Side-chain swaps in a minibinder against a Thermoplasmata multidrug transporter

A methionine lies on the last helix of the target, in a stretch where greasy side chains are interspersed with charged ones. It marks the site studied here on a multidrug transporter from Thermoplasmata, of which the sequence shown may be a single domain. The binder is a helical miniprotein of 69 residues. Every structure and every statement about binding below comes from computational prediction, not from measurement.

Target sequence: MKNRENMSAEDLRKESDWALFRERRQEWIGKYYTRLLTECAEDLYGPGTPSERFWNLEKHIREKKRILWRLDEFSRTTMHRVITDMLELNVITFADLEGFSDLFTECVKDALDMRKSIPD

Starting binder: MPGLTPSEKELRKKRIKTLKFVTQLLIDNTKKYIRMLADGKSSDAELFRQYMAVVEAGSYVELRAGLLQ

Backbone model:
Amino acid sequence: MKNRENMSAEDLRKESDWALFRERRQEWIGKYYTRLLTECAEDLYGPGTPSERFWNLEKHIREKKRILWRLDEFSRTTMHRVITDMLELNVITFADLEGFSDLFTECVKDALDMRKSIPD
Amino acid sequence: MPGLTPSEKELRKKRIKTLKFVTQLLIDNTKKYIRMLADGKSSDAELFRQYMAVVEAGSYVELRAGLLQ
Repeated sequence: MKNRENMSAEDLRKESDWALFRERRQEWIGKYYTRLLTECAEDLYGPGTPSERFWNLEKHIREKKRILWRLDEFSRTTMHRVITDMLELNVITFADLEGFSDLFTECVKDALDMRKSIPD
Repeated sequence: MPGLTPSEKELRKKRIKTLKFVTQLLIDNTKKYIRMLADGKSSDAELFRQYMAVVEAGSYVELRAGLLQ
């Protein structure tokens, strides 16, 4: 890694965005886990036979595990995708990106637009 | 496909169709990025935005291919 004396404006922008992500990611991931735990409680204490509730809970956790693994990625190269995932899941909003560079925010908007074009 | 219910067969067909779509997105965005590099007319910010488009499309190819395993 270059020292700060040799970093371009682009390098400094990238490191600033990365530093903000490092500071905020655990709070954001925590919000998703809280939502997931609430959904799991609804499976557990909701309608159905005990067997139905148990297997619905198991299915719910299994389906969310892949999402959780993607949100838990922690690198400069995946930061953009992780934040885009969190926006798409409504874990965060663009207000939560205050302080991130304009270029980063535009890349996130581009990614969301691309996702809207992809068939489910 | 042998062993799949009608509902599962329809889901698999849909997933294959979507994989084709995101693969084409990756191809198109990669070609655009290569053209931008070759012609030398793009700013660093423009190149970064297009690079990130390639990364996003590639992430979706990986995701959608995984759904078919």

In the starting model, F21, V22 and L25 on the binder's first helix cover the target's M114, S117, I118 and P119. On the second helix, F48 and M52 rest near target C107, while R49 pairs with target E106 and D110, and E56 with target R115. Each candidate is made from the best design so far, called the working design, and is compared with it. Swaps always refer to binder positions.

1. If S7E is introduced, predicted binding stays about the same. Position 7, on the first helix, makes no lasting contact with the target as serine or as glutamate, so the added charge has no evident partner. The swap is not kept.

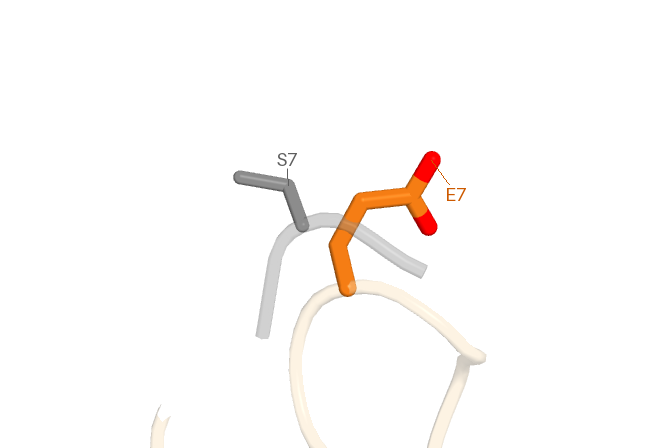
S7E, with no target residue near enough to draw; in all close-ups the old side chain is gray, the new one orange and target residues blue. Dashes in these pictures mark polar contacts in a single prediction; some don't hold up in repeat predictions, and the text doesn't count them.

2. The prediction for T18V is a neutral change. Threonine on the first helix hydrogen-bonds to the backbone of target P119. Valine, similar in shape but without a hydroxyl, rests against that proline instead. Nonpolar contact seems to serve about as well as the hydrogen bond, and the working design retains threonine.

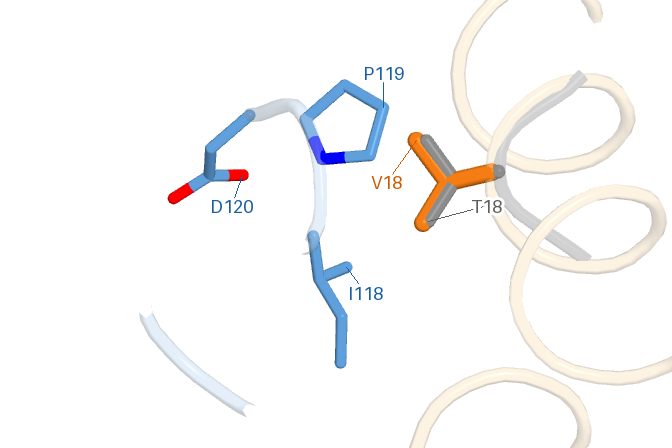
T18V beside target I118, P119 and D120.

3. The F48Y variant is predicted to bind no differently. Tyrosine lies against target K14, L103 and C107 just as phenylalanine does. The shared aromatic ring probably does the work, with the hydroxyl tolerated but adding little. Phenylalanine stays.

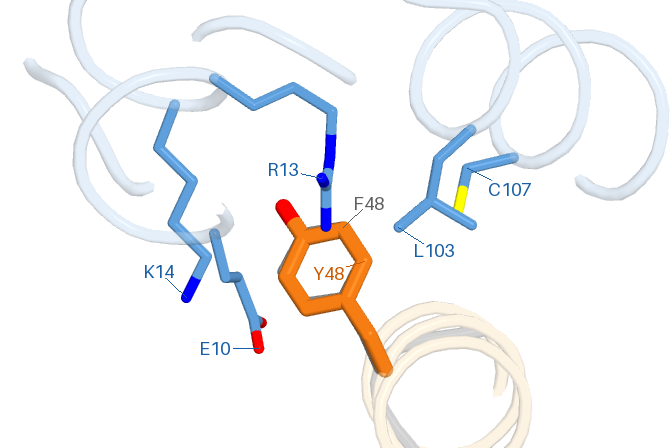
F48Y among target E10, R13, K14, L103 and C107.

4. Modeled next is T18W/V22F/S59E, which appears to impair binding severely. No reliable placement on the target emerges. Beforehand, T18 bonds to the backbone of target P119, V22 meets target I118, and S59 only grazes target R70 and R81. Two bulky rings may crowd the first helix's contact with the target's tail, but no single swap can be blamed, and all three are dropped.

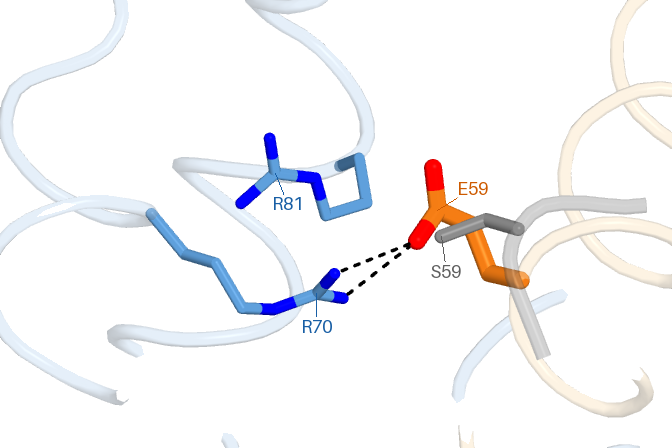
S59E with target R70 and R81.

5. With F21L/R49Q/R64L, computed binding comes out far weaker than for the working design, and the complex cannot be placed with confidence. The swaps remove the ring that covers target S117, I118 and P119, the charge that pairs with target E106 and D110, and an arginine that brushes the target's tail. The first two losses are plausible causes, although this candidate cannot separate them. It is discarded.

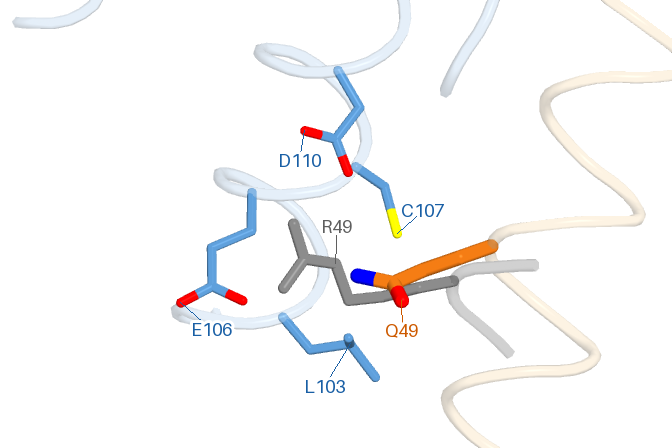
R49Q with target L103, E106, C107 and D110.

6. The model indicates that E56Q leaves the strength of the interface about unchanged. Glutamate lies against target A111 and M114 and forms a salt bridge with R115. Glutamine keeps the A111 contact but turns toward target H80 and R81, hydrogen-bonding to H80 and T84, while binder E62 gains a salt bridge to target R70. These new polar contacts may offset the lost ion pair. The swap is not adopted.

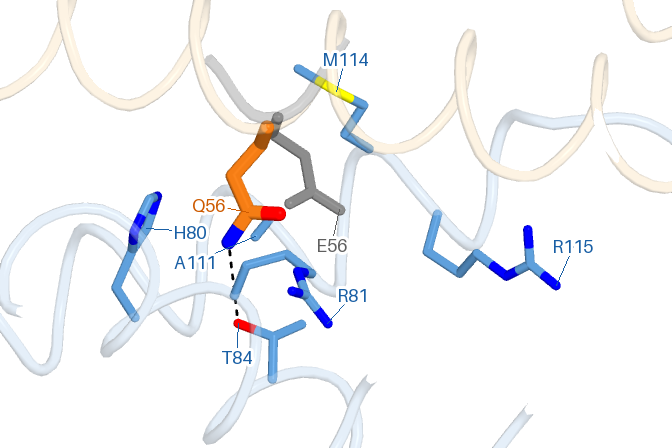
E56Q among target H80, R81, T84, A111, M114 and R115.

7. If R49A is introduced, binding is expected to weaken. Arginine stretches across target L103 and C107 to form salt bridges with E106 and D110, whereas alanine scarcely reaches C107. Binder A57 also loses touch with target M114. This acidic patch appears to reward a long, positively charged side chain, and arginine remains.

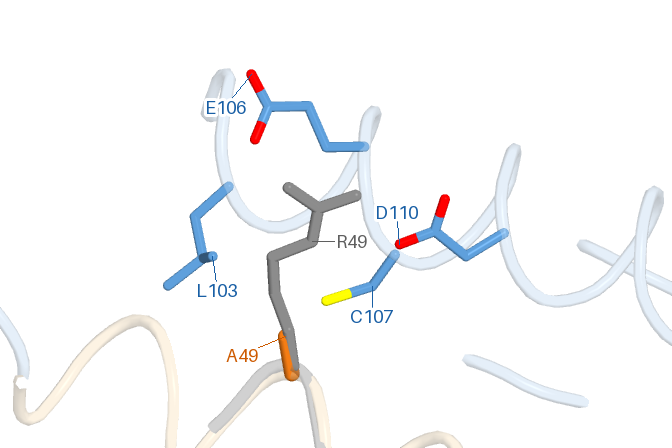
R49A facing target L103, E106, C107 and D110.

8. The prediction for T18V/M52N/G66W is a large setback, with no dependable bound arrangement. T18V is neutral alone, so suspicion falls on the other swaps or on the combination. Asparagine puts a polar amide where methionine lies against target H80 and C107, and tryptophan adds great bulk where glycine skims target R66. None of the three is kept.

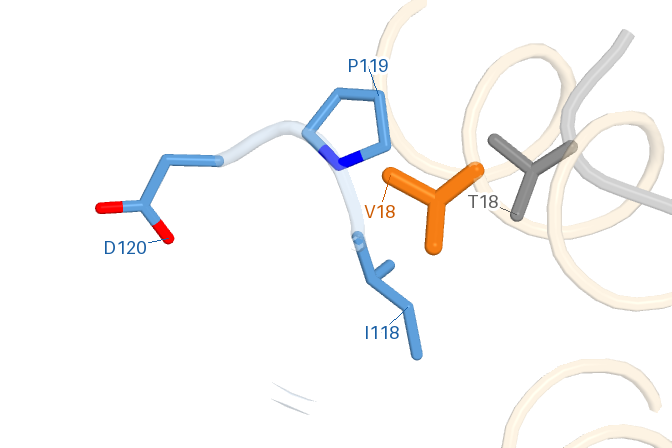
T18V near target I118, P119 and D120.

9. The K14L/M52A/Y60A variant is predicted to bind far better. At binder position 14, leucine gives up lysine's hydrogen bond to the backbone of target D120 and makes no regular contact. A52 still meets target H80 and C107, and adds a hydrogen bond from its backbone to H80. A60 just grazes target I118, where tyrosine lay against both R115 and I118. Elsewhere, binder Y51 and V55 gain contact with target T77 and H80 respectively, and L25 leaves target I118. Less bulk may let the second helix settle more favorably, but the credit cannot be divided here. This becomes the working design.

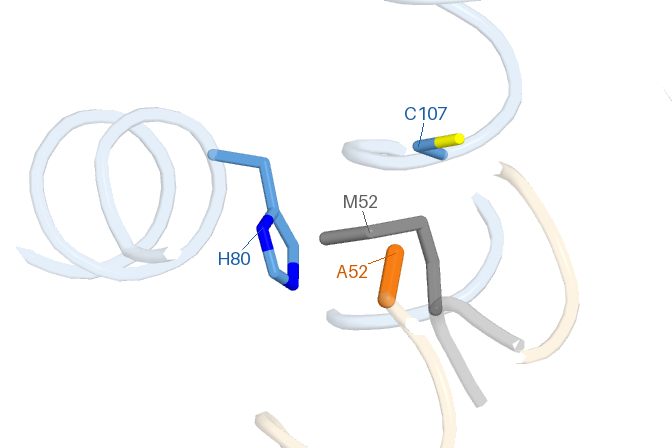
M52A with target H80 and C107.

10. Modeled in this case is F48M/E56M/E62D, which appears to impair binding greatly and yields no trustworthy complex. It takes away the ring against target K14, L103 and C107, removes the charge paired with target R115, and shortens the acid that now pairs with target R70. Any of these could contribute, and the working design is unchanged.

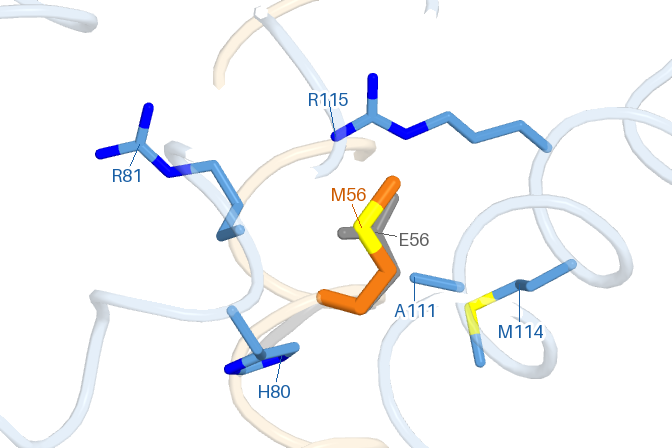
E56M laid onto the earlier design's pose, with target H80, R81, A111, M114 and R115.

11. With A57M, predicted binding comes out far weaker than for the working design. Methionine keeps alanine's contact with target M114 and extends to I118, but binder F21 loses I118 and F48 loses target K14. New contacts, including a hydrogen bond from Y51 to the backbone of target T77, do not compensate. The larger side chain probably disturbs a close fit around M114, so alanine stays.

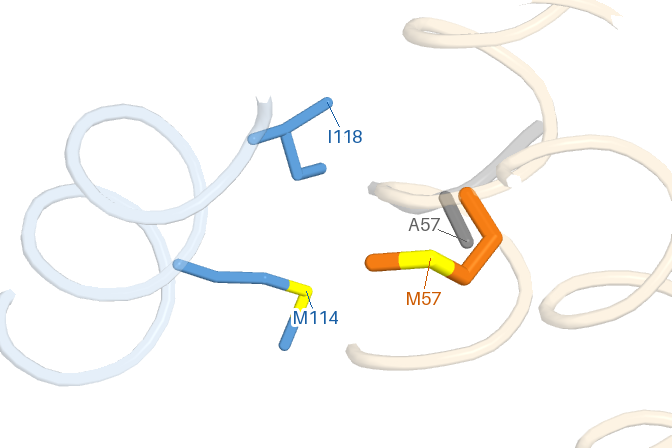
A57M against target M114 and I118.

12. The model indicates that F21M weakens the interface. Methionine still meets target I118 and P119 but no longer S117, although binder R64 gains a hydrogen bond to the backbone of P119. A broad, flat ring seems to cover the end of the target's helix better than a flexible chain does. The swap is rejected.

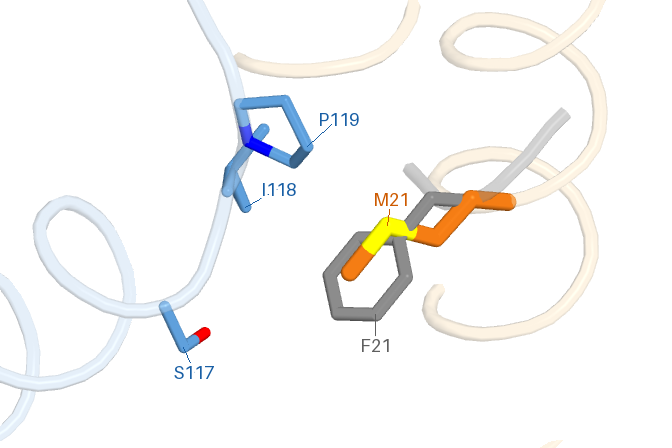
F21M over target S117, I118 and P119.

13. If F48E is introduced, binding is expected to weaken sharply, and no convincing bound position is found. Target R13 and K14 might seem to invite an acid, but the phenylalanine also covers L103 and C107. Given that tyrosine is tolerated, the likely need is a large nonpolar face, which a carboxylate cannot supply. F48 is retained.

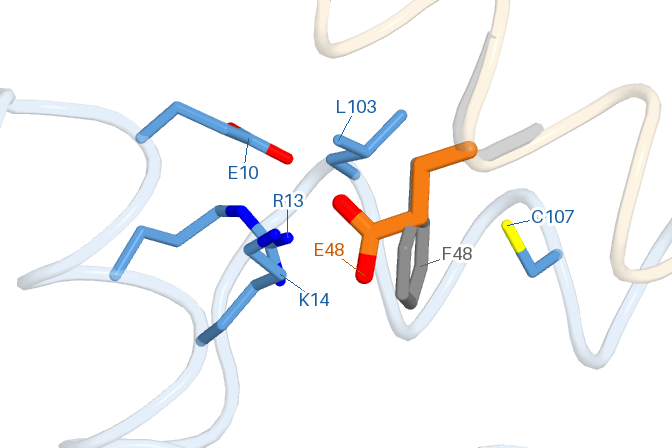
F48E laid onto the earlier design's pose, among target E10, R13, K14, L103 and C107.

14. The prediction for E56N is a large setback. Asparagine still touches target A111 and M114 and hydrogen-bonds to R115 and the backbone of A111, but the salt bridge is gone and binder F48 loses target K14. Charge alone is an unlikely explanation, since uncharged glutamine is tolerated in the starting design. The shorter side chain may have to pull the helix out of position to reach its partners. Glutamate stays.

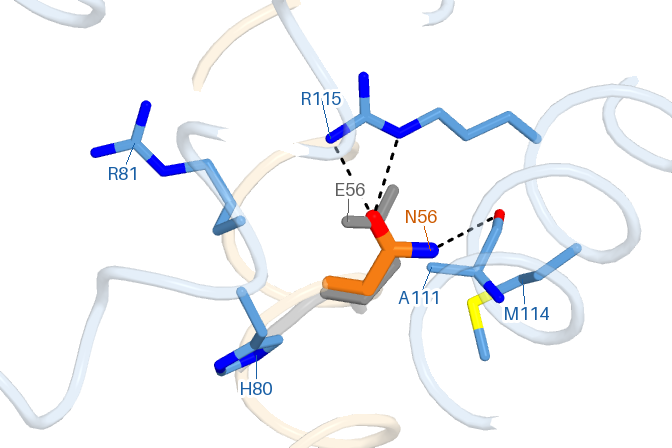
E56N among target H80, R81, A111, M114 and R115.

15. The A52M variant is predicted to bind no differently. The restored methionine touches target H80 and C107 without the backbone hydrogen bond, while binder Y51 loses target T77 and S59 loses target R70 and R81. Since this reversal costs so little, the gain in candidate 9 probably owes more to K14L, Y60A or both. Alanine is carried forward.

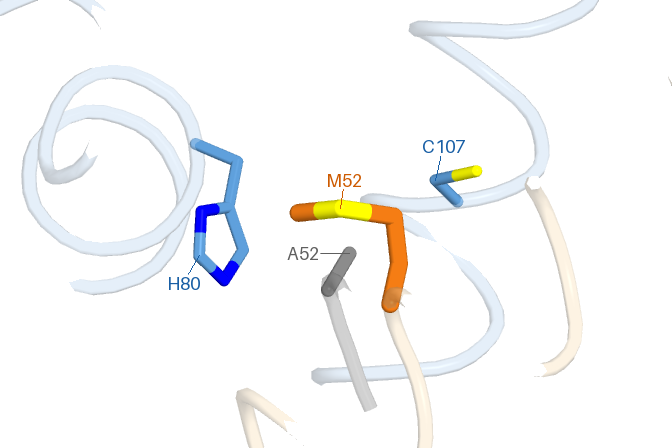
A52M with target H80 and C107.

16. Modeled here is A60L, which appears to enhance binding. Where alanine hardly reaches target I118, leucine lies against M114, R115 and I118. Binder E56 no longer presses against R115, though its salt bridge survives. Leucine seems well sized for the greasy surface formed by methionine, isoleucine and the stem of the arginine. This becomes the working design.

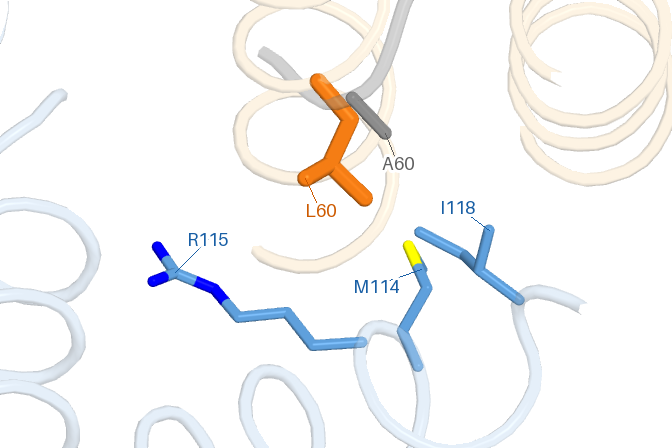
A60L against target M114, R115 and I118.

17. With L25M, computed binding comes out about equal to the working design. Either side chain meets target M114 from the first helix. Binder A53 gains contact with M114 as A57 and L60 lose it, which suggests that packing is redistributed without net benefit. Leucine is kept.

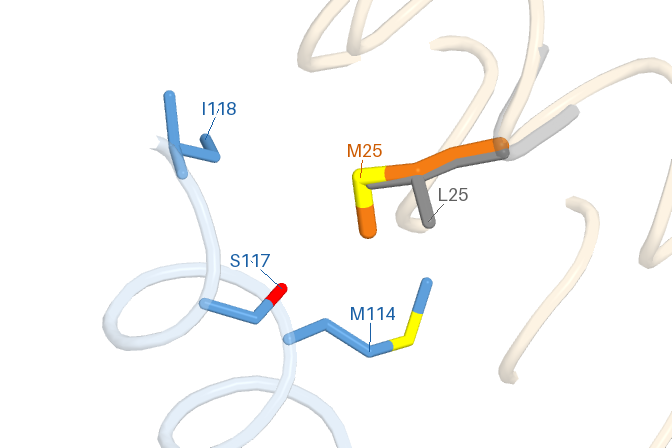
L25M near target M114, S117 and I118.

18. The model indicates that A57F greatly weakens the interface. Phenylalanine touches target M114 as alanine does, but binder L25 loses M114, F21 loses target S117, and F48 loses target K14. Contacts gained elsewhere, such as binder D44 with target E10, do not make up for this. As with methionine, bulk at position 57 seems to dislodge its neighbors, and the swap is dropped.

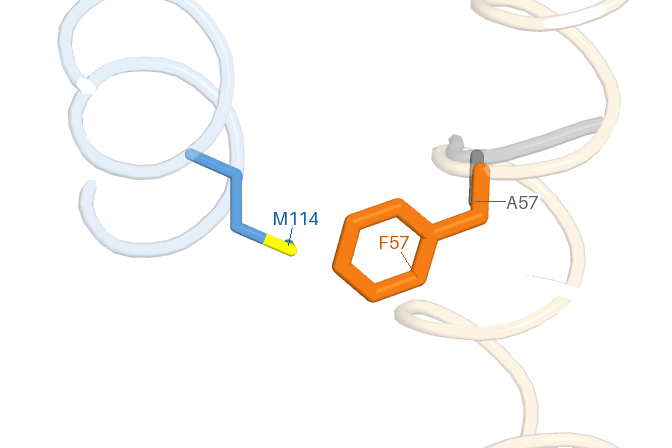
A57F against target M114.

The best design overall is candidate 16, which differs from the start by K14L/M52A/Y60L. It is predicted to bind far better than the starting binder, with a confidently modeled interface.

Final binder: MPGLTPSEKELRKLRIKTLKFVTQLLIDNTKKYIRMLADGKSSDAELFRQYAAVVEAGSLVELRAGLLQ

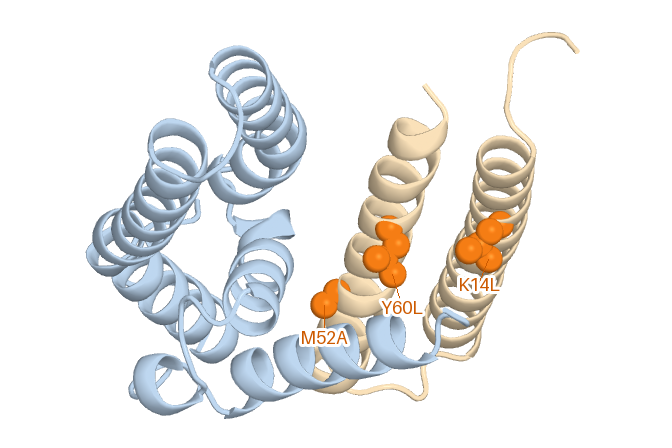
The whole final complex, with the target pale blue, the binder pale orange and the side chains that differ from the start as orange spheres.

The predictions favor a close nonpolar fit around target M114 and I118. Binder position 21 does better with phenylalanine than methionine, V22 lies alongside it, and position 25 accepts leucine or methionine. Position 60 does better with leucine than alanine, while position 57 favors staying as small as alanine. Around target L103 and C107, the preference is for an aromatic ring at position 48 and an arginine at 49 that reaches E106 and D110. Position 56 suits a polar side chain as long as glutamate or glutamine, and position 52 takes alanine or methionine against target H80. In the final model, V55, S59, L63 and G66 extend the interface toward target T78, R81, R70 and R66, although their individual value is untested.

The predictions argue against bulk at position 57, an acid at 48, truncation of the arginine at 49, a shorter polar residue at 56 and loss of the ring at 21. Adding a contact is not enough, since a side chain that reaches more of the target can still disturb the fit of its neighbors.